Designing a binder for the delta subunit of bacterial ATP synthase

Let me begin with the surface we want to cover. Our target is the ATP synthase delta subunit from bacteria, part of the stator that holds the enzyme's catalytic head in place. The binder, a small helical protein, lies across a patch built from target helices: a greasy strip of leucines, alanines and aromatics, with acidic residues and arginines around it. Every structure and every effect on binding I describe comes from a computer model, not from a laboratory measurement.

The target sequence: MAPSSSEVAERYSEALFDLALENGELDAVERDLLSLEKALANSEDLRRLIKSPVFDNDTKQAGLVAVLERAAASRTVLNFARLLSANGRASALPGIIAAFNRRLAKHRGRVAAEAISAKPLTDEQERDLRSRLEAAVGKTVELSTQVDPSLLGGLIVKVGSRMIDSSLRTKLNRLQQTLKEA

The starting binder: MKEYLEKILEAFKKFIKNAKEGKIDPEEEYELSKLVLKYAIKIIKELEEKDPELSKLLKKLIPAFMDYDEDRSDLIKDTDFEEDVEKLEKKIKE

Modelled complex:
């Protein structure tokens, strides 16, 4: 079964993402792809270049590289454009950018978390809570703490979309008991 | 450059072996495709400059590999993919 255009975009975007991650270049590649996305949005000629079968792969490559060089793109993105053009896949570029951005957002998703406690958390308690939340969600947590003396349970935690799954709640219950017993 | 070419060659040879043995594993094929693309990105500019003939060979092999479907024997039987992989191996060993 031939891969769908979505599957092709996922393969190329994942390869680019893995390489950028290995090289510590995620920020640079993000900027380069954003610049290219803007160029595509603002230039009908560039969109035609990558989509039209009239242009051969060398012509598509030359145009893409010229745009990227003008934007001072990284070697990684320049080489990606060369490879994509050589493989006859320049037309997949918009889908590849979208897939890369989805993967990047997932990788960098900071999860906003709010902890509301009856008494101020100690520095150690705050560090422990952050660590447990990060382990449970698998992402960096932006933790803010607030004190509400009217709380009966000692700690309310809101994570991301405001839902705490049962596994996260179980892990937090032990900390809540510690805060009550202190 | 040679180490990345050898990794690409290994991926192609693994594909050929699997195709001949009738052992189709879509997850393995996907991972091989990502590795081939990743290593090709690393070397494409240098390869175009230093060995244009080898570059043309990879420009033929990579799209053939990437467009592979479940009828793997058709790629091996109906194209010169395996012959071209043999050419790649020979040029890498030079």
């Amino acid at each position: 079964m031939a891969p769908s255009s979505s599957e092709v975009a996922e393969r190329y975007s994942e390869a680019l993402f893995d390489l950028a991650l290995e090289n510590g270049e995620l920020d640079a590649v993000e900027r380069d792809l954003l610049s290219l996305e803007k160029a595509l949005a603002n230039s009908e000629d560039l969109r035609r270049l990558i989509k039209s079968p009239v242009f051969d792969n060398d012509t598509k490559q030359a145009g893409l590289v010229a745009v990227l060089e003008r934007a001072a793109a990284s070697r990684t993105v320049l080489n990606f454009a060369r490879l994509l053009s050589a493989n006859g896949r320049a037309s997949a570029l918009p889908g590849i950018i979208a897939a890369f951005n989805r993967r990047l957002a997932k990788h960098r998703g900071r999860v906003a978390a709010e902890a509301i406690s009856a008494k101020p958390l100690t520095d150690e308690q705050e560090r422990d809570l952050r660590s447990r939340l990060e382990a449970a969600v698998g992402k960096t947590v932006e933790l803010s703490t607030q004190v509400d003396p009217s709380l009966l349970g000692g700690l309310i935690v809101k994570v991301g979309s405001r839902m705490i799954d049962s596994s996260l709640r179980t892990k937090l219950n032990r900390l809540q008991q510690t805060l009550k017993e202190a | 450059m040679k180490e990345y070419l050898e990794k690409i060659l290994e991926a192609f040879k693994k594909f050929i072996k699997n195709a001949k043995e009738g052992k189709i594993d879509p997850e393995e094929e996907y991972e091989l495709s990502k590795l081939v693309l990743k290593y090709a990105i690393k070397i494409i500019k240098e390869l175009e400059e230093k060995d244009p003939e080898l570059s043309k060979l990879l420009k033929k092999l990579i799209p053939a590999f990437m467009d592979y479907d479940e009828d793997r024997s058709d790629l091996i039987k109906d194209t010169d993919f395996e012959e071209d992989v043999e050419k790649l191996e020979k040029k890498i060993k030079e």

Two binder helices do the work. On helix 2, Leu37 rests on the target's Arg11, Tyr12 and Ala15, Ile41 reaches Leu19, Asn79, Phe80 and Leu83, and Lys38 pairs with Glu22. On helix 3, Asp67 forms a salt bridge with the target's Arg89. Each mutant is compared with the running best.

We start on helix 2 with Lys34→Leu. The lysine lies against the target's Glu14 and forms a salt bridge with it. When you put Lys34→Leu into the binder, predicted affinity for the target rises, and the mutation is carried forward. Leu34 gives up the salt bridge but touches both Glu14 and Ala15. Probably the nonpolar contact with Ala15 repays the lost charge pair.

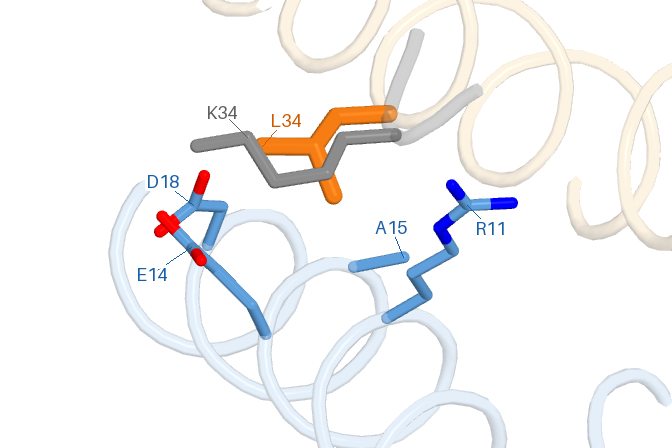
Lys34→Leu in close-up, old side chain gray, new one orange, and the target's Arg11, Glu14, Ala15 and Asp18 blue. Each close-up shows one of several predicted models, with close polar atoms joined by dashes; the discussion ignores those that don't recur across predictions.

Next comes a triple mutant, Leu34→Val + Pro63→Lys + Asp69→Met. Leu34 touches Glu14 and Ala15, Pro63 sits against Asn87, and Asp69 meets the target's first three residues, with a hydrogen bond to the backbone of Ala2. Consequence of the three mutations: strengthened binding, as modelled, so all three are kept. Val34 holds the same two contacts, Lys63 stays on Asn87 despite the like charge of Arg89 nearby, and the backbone of Met69 hydrogen-bonds to Arg11. The whole pose shifts, so we can't say which mutation helps.

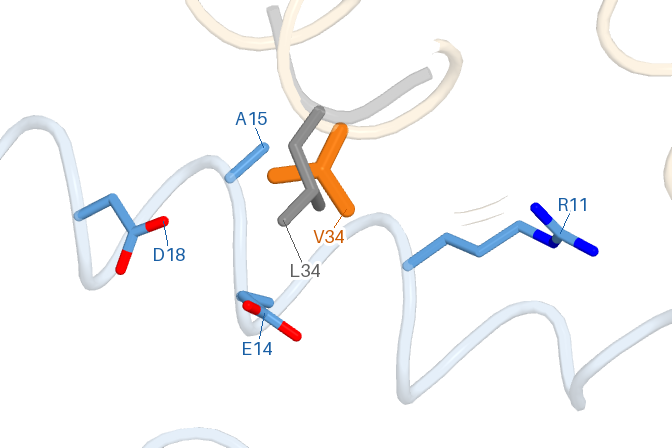
Leu34→Val, with the target's Arg11, Glu14, Ala15 and Asp18.

Now the greasy strip: Ala40→Asp + Ile44→Val. Ala40 touches the target's Leu83, and Ile44 touches Asn79, Arg82 and Leu83. If the binder undergoes this pair, its complex with the target is predicted to form far less readily, and the running best stays. The model finds no reliable placement for this mutant, so there are no new contacts to read. A charged aspartate facing Leu83 is a likely problem, though the valine may contribute.

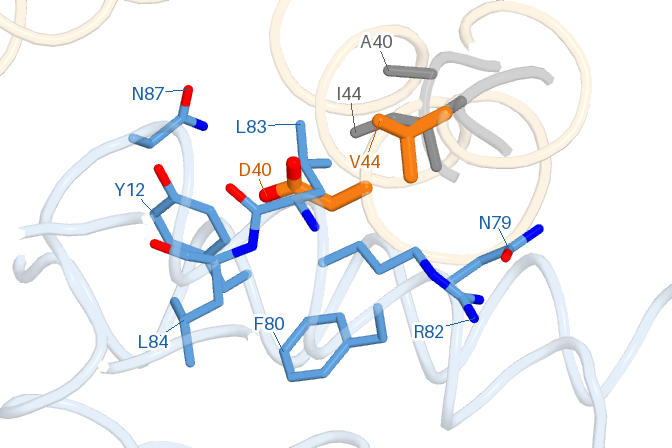
Ala40→Asp and Ile44→Val laid onto the earlier design's pose, near the target's Tyr12, Asn79, Phe80, Arg82, Leu83, Leu84 and Asn87.

Consider Leu37→Met + Lys63→Ala + Asp67→Glu. Leu37 covers Arg11, Tyr12, Ala15 and Leu83, Lys63 lies on Asn87, and Asp67 pairs with Arg89. If you make these mutations in this binder, predicted binding to the target goes down, and none is kept. Met37 recovers all of leucine's contacts and Glu67 keeps the salt bridge, while Ala63 has almost nothing left on Asn87. That shortened side chain may matter, but the three changes aren't separated.

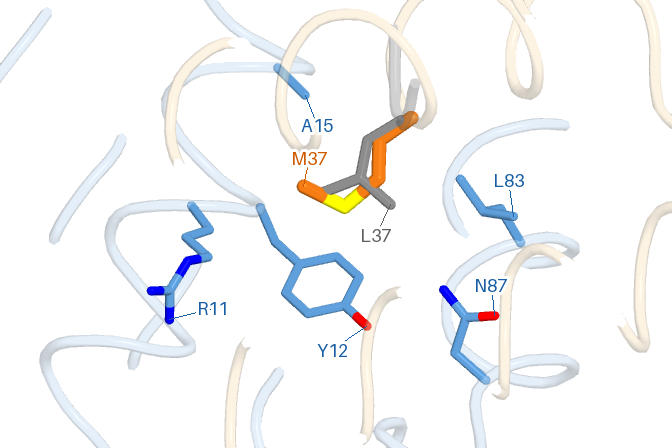
Leu37→Met, with the target's Arg11, Tyr12, Ala15, Leu83 and Asn87.

Here is a single change, Ile41→Met. The isoleucine touches Leu19, Asn79 and Phe80, and its backbone hydrogen-bonds to Asn79. It is the Ile41→Met variant whose binding is assessed here, and that binding is predicted to be on par with that of the running best, which stays as it is. Met41 keeps the backbone bond and spreads over Ala15, Leu16, Leu19, Phe80 and Leu83. One greasy side chain seems to stand in for another.

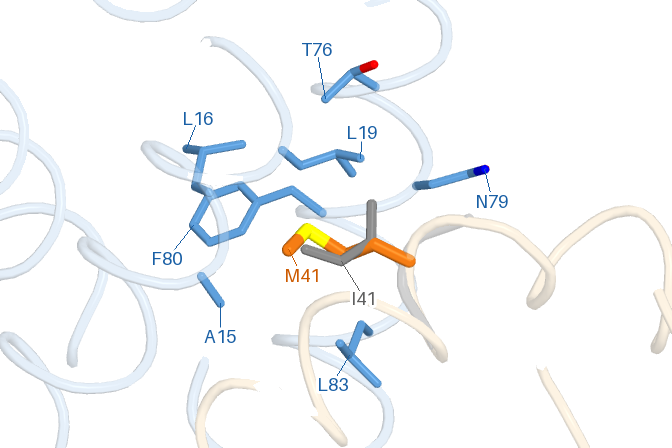
Ile41→Met, with the target's Ala15, Leu16, Leu19, Thr76, Asn79, Phe80 and Leu83.

Next, Tyr30→Met + Ala40→Leu. Tyr30 lies on Glu10, Arg11 and Glu14, and hydrogen-bonds to Glu14, Arg103 and the backbone of Glu10. Ala40 touches Leu83. When you put this pair into the binder, predicted affinity for the target falls steeply, and the running best stands. Met30 still covers the same three residues but makes no hydrogen bonds, while Leu40 still meets Leu83. Losing the tyrosine's polar contacts is a plausible cause, but the bulkier Leu40 can't be cleared.

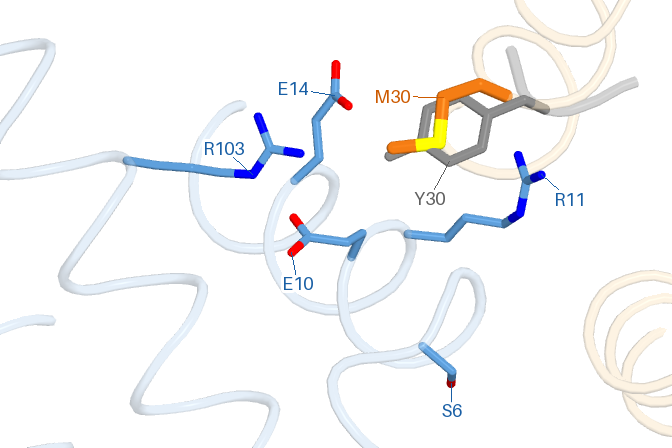
Tyr30→Met, with the target's Ser6, Glu10, Arg11, Glu14 and Arg103.

Now Glu27→Asp + Leu37→Val + Ile41→Phe. Glu27 has no steady contact with the target, while Leu37 and Ile41 sit on the greasy strip as before. Consequence of this triple mutant: greatly weakened binding, according to the model, and nothing is carried forward. Val37 loses Arg11 and Leu83. Phe41 gains Tyr12, Ala15, Leu16 and Leu83, yet the binder's Ile44 lets go of Arg82 and Leu83. Perhaps the larger aromatic ring crowds its neighbors, but the shorter Val37 is also a suspect.

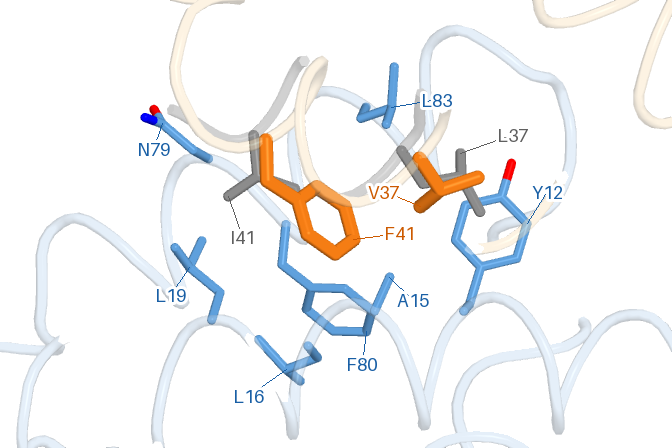
Ile41→Phe and Leu37→Val, with the target's Tyr12, Ala15, Leu16, Leu19, Asn79, Phe80 and Leu83.

Take Lys38→Ser + Lys45→Arg. Lys38 lies among Asp18, Leu19 and Glu22, with a salt bridge to Glu22, and Lys45 rests on Arg82 despite the like charge. If the binder undergoes both mutations, its complex with the target is expected to form less readily, so we keep the running best. Ser38 touches only Ala15, while Arg45 behaves as the lysine did. The missing positive charge beside two acids is the likelier reason.

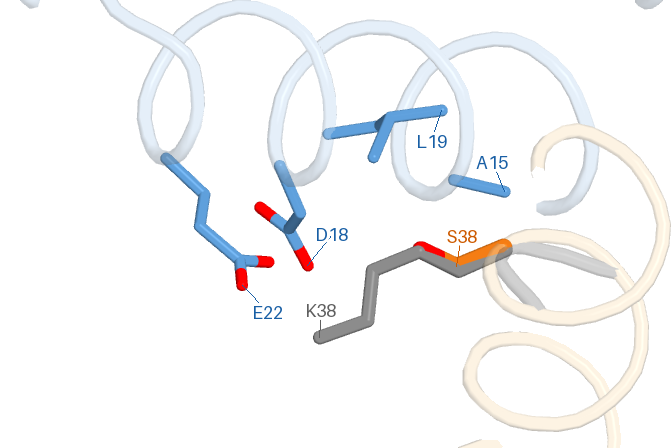
Lys38→Ser, with the target's Ala15, Asp18, Leu19 and Glu22.

The next mutant is Leu37→Lys + Glu70→Ile. Leu37 covers Arg11, Tyr12, Ala15 and Leu83, and Glu70 touches Val8 and pairs with Arg89. If you make this double change, predicted binding to the target goes far down, and the running best is unchanged. The model gives no dependable pose. Lysine brings a positive charge toward Arg11, and isoleucine can't pair with Arg89, so either could be at fault.

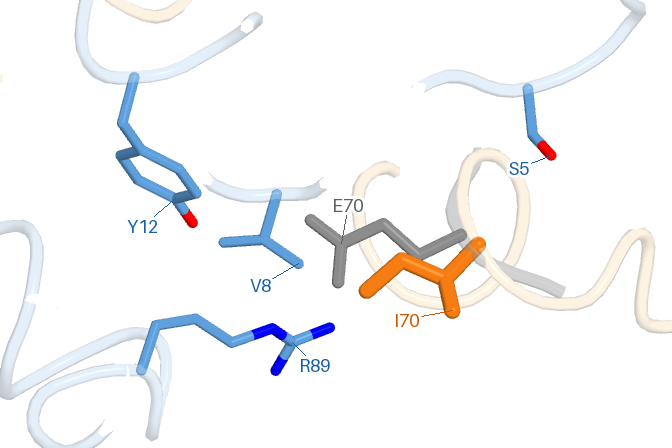
Glu70→Ile laid onto the earlier design's pose, near the target's Ser5, Val8, Tyr12 and Arg89.

Then Pro26→Gln + Ile41→His + Ile62→Leu. Pro26 has no steady contact, Ile41 touches Leu19, Asn79 and Phe80, and Ile62 only grazes Leu83 and Asn87. It is this triple variant whose binding is assessed, and that binding is predicted to be far weaker than that of the running best, which remains. Again no trustworthy pose emerges. A polar histidine among greasy target residues is one possible reason, but the mutations aren't tested apart.

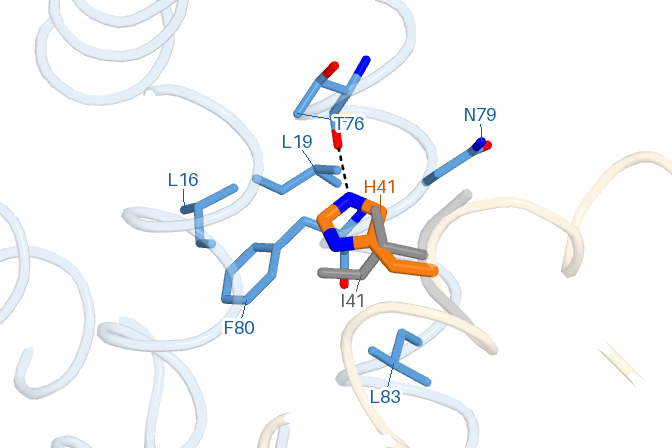
Ile41→His, with the target's Leu16, Leu19, Thr76, Asn79, Phe80 and Leu83.

Back to position 34, with Val34→His alone. The valine touches Glu14 and Ala15. When you put Val34→His into the binder, predicted affinity for the target holds, and the running best keeps its valine. His34 retains both contacts and adds Asp18, with a hydrogen bond to it. Elsewhere, Tyr30 loses its bond to the backbone of Glu10, which may offset that gain.

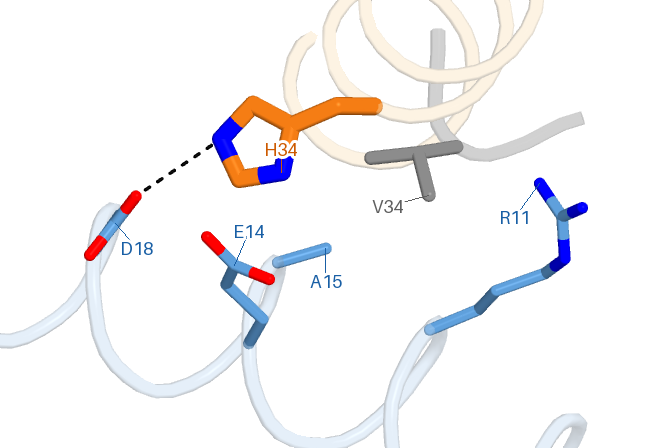
Val34→His, with the target's Arg11, Glu14, Ala15 and Asp18.

Next, Ser33→Ala + Leu37→Phe. Ser33 hydrogen-bonds to the target's Arg11, and Leu37 covers Arg11, Tyr12, Ala15 and Leu83. Consequence of this pair: much weaker binding, as computed, and neither mutation is kept. Ala33 has no steady contact. Phe37 gains Phe80 but leaves Arg11. Both changes strip contacts from Arg11, which may explain the drop without telling us which weighs more.

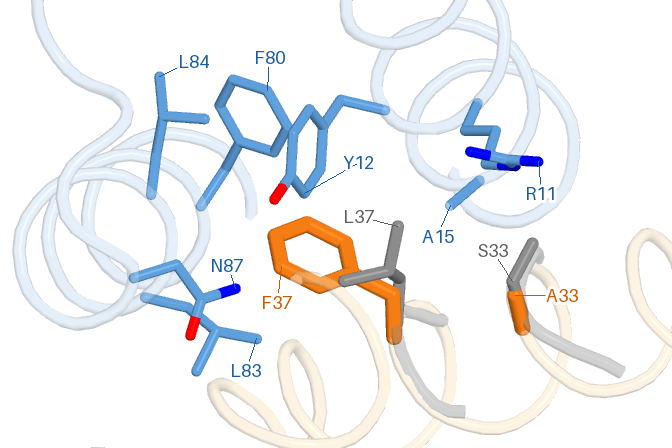
Leu37→Phe and Ser33→Ala, with the target's Arg11, Tyr12, Ala15, Phe80, Leu83, Leu84 and Asn87.

On helix 3, we try Ile62→Asn. The isoleucine only grazes Leu83 and Asn87. If the binder undergoes Ile62→Asn, its complex with the target is predicted to form as readily, and the running best stays. Asn62 hydrogen-bonds to Asn87, while the binder's Met66 loses its touch on Arg11. The gain and the loss may cancel.

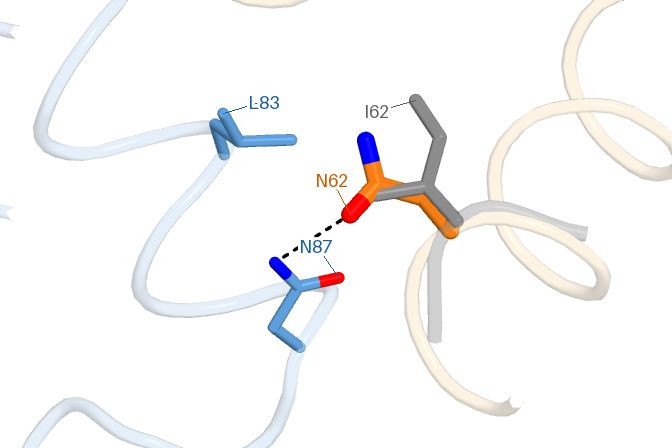
Ile62→Asn, with the target's Leu83 and Asn87.

Now Tyr30→Trp + Leu37→Glu. Tyr30 makes its hydrogen bonds to Glu14, Arg103 and the backbone of Glu10, and Leu37 sits on the greasy strip. If you make these two mutations, predicted binding to the target goes down by a large margin, and the running best holds its place. Trp30 keeps only the bond to Glu14. Glu37 forms a salt bridge with Arg11 but loses Ala15. A charge at a largely greasy spot is a likely cost, alongside the tyrosine's lost bonds.

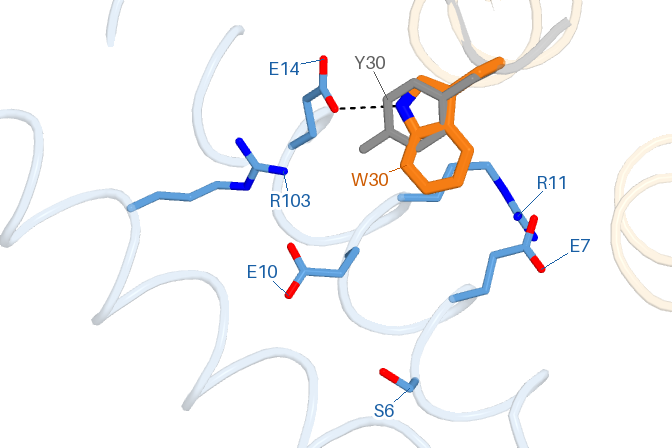
Tyr30→Trp, with the target's Ser6, Glu7, Glu10, Arg11, Glu14 and Arg103.

Consider Lys38→Arg + Lys63→Glu + Asp71→Lys. Lys38 pairs with Glu22 and touches Asp18 and Leu19, Lys63 lies on Asn87, and Asp71 has no steady contact. It is this triple variant we assess, and its binding is predicted to be far weaker than that of the running best, so nothing changes. Arg38 keeps the salt bridge but leaves Leu19, and Glu63 hardly meets Asn87. These contacts don't account for so large a fall.

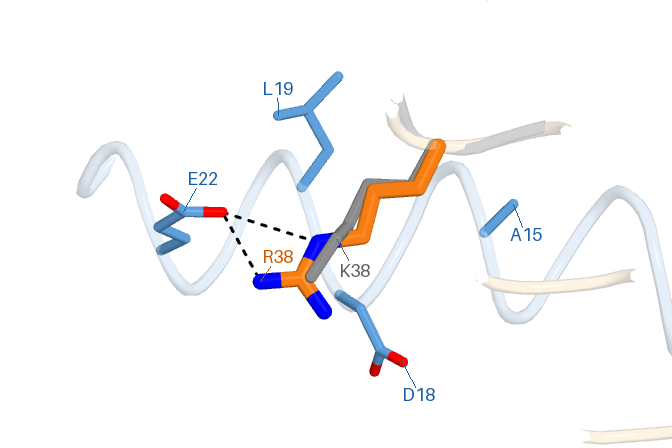
Lys38→Arg, with the target's Ala15, Asp18, Leu19 and Glu22.

Next, Ser33→Gln + Leu37→Val + Lys38→Glu. Ser33 hydrogen-bonds to Arg11, Leu37 covers the greasy strip, and Lys38 pairs with Glu22. When you put these three into the binder, predicted affinity for the target falls, and none is carried forward. Gln33 keeps its bond to Arg11, and Val37 loses Arg11. Glu38 now faces Asp18 and Glu22, and that repulsion between like charges is a likely part of the cost.

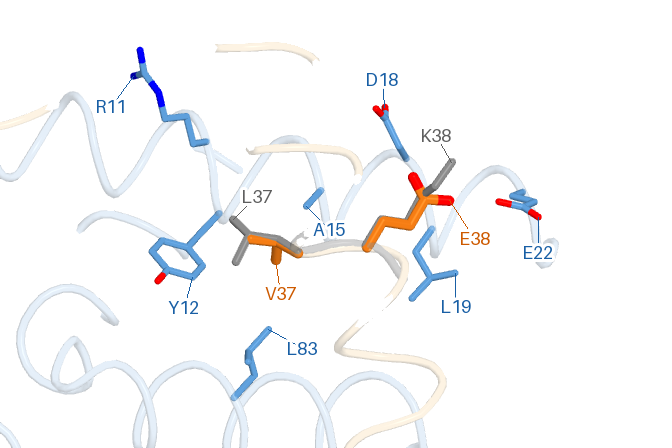
Lys38→Glu and Leu37→Val, with the target's Arg11, Tyr12, Ala15, Asp18, Leu19, Glu22 and Leu83.

On helix 3 again, Met66→Asp + Glu70→Asp. Met66 touches Arg11 and Tyr12, and Glu70 touches Val8 and pairs with Arg89. Consequence of this pair: strengthened binding, as predicted, and both mutations join the running best. Asp66 forms salt bridges with Arg11 and Arg89 and a hydrogen bond to Tyr12. Asp70 keeps its pairing with Arg89 but leaves Val8. A new acid between two arginines is the likely benefit, though the two mutations are never separated.

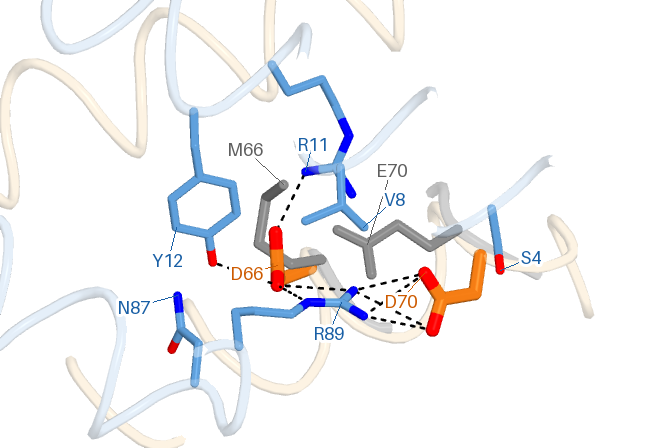
Met66→Asp and Glu70→Asp, with the target's Ser4, Val8, Arg11, Tyr12, Asn87 and Arg89.

Then Lys42→Gln, alone. The lysine touches the target's Leu19. If the binder undergoes Lys42→Gln, its complex with the target is expected to form as readily, and the running best keeps the lysine. Gln42 makes only faint contact with Leu19, Asn23 and Asn79. The old contact was probably a minor one.

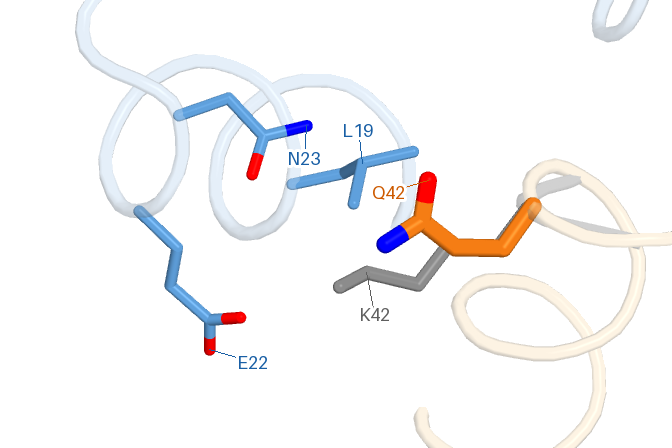
Lys42→Gln, with the target's Leu19, Glu22 and Asn23.

So the overall best carries Lys34→Val, Pro63→Lys, Met66→Asp, Asp69→Met and Glu70→Asp, and its predicted binding is far stronger than the start's.

The final binder: MKEYLEKILEAFKKFIKNAKEGKIDPEEEYELSVLVLKYAIKIIKELEEKDPELSKLLKKLIKAFDDYMDDRSDLIKDTDFEEDVEKLEKKIKE

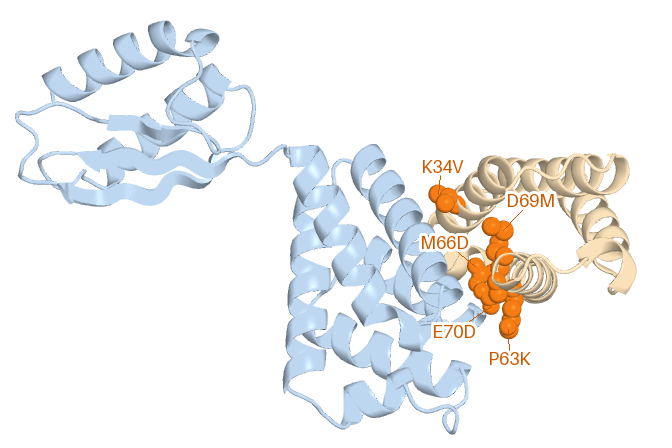
The whole final complex, target pale blue and binder pale orange, with side chains that differ from the start shown as orange spheres.

What does this target want from a binder? The predictions favor leucine at 37, over Arg11, Tyr12 and Leu83: methionine, valine, phenylalanine, lysine and glutamate all come with weaker binding, though always in company. At 41 they favor a flexible greasy side chain, isoleucine or methionine; phenylalanine and histidine appear only in groups that fall. At 34, leucine beats lysine on its own, and valine and histidine come out level, so contact with Ala15 seems to matter more than a charge pair with Glu14.

For polar contacts, keep tyrosine at 30, serine at 33 to bond Arg11, and lysine at 38 beside Asp18 and Glu22. Their replacements all sit in weaker mutants, but never alone. On helix 3, place acids at 66 and 70, facing Arg11 and Arg89; the pair is favored together, with its shares unknown. Lysine at 63 looks better than alanine or glutamate, again only in company.

Positions 42 and 62 tolerate a polar swap. Be wary of changing Ala40 beside Leu83, of putting charge on the greasy strip, and of setting acids against the target's acids.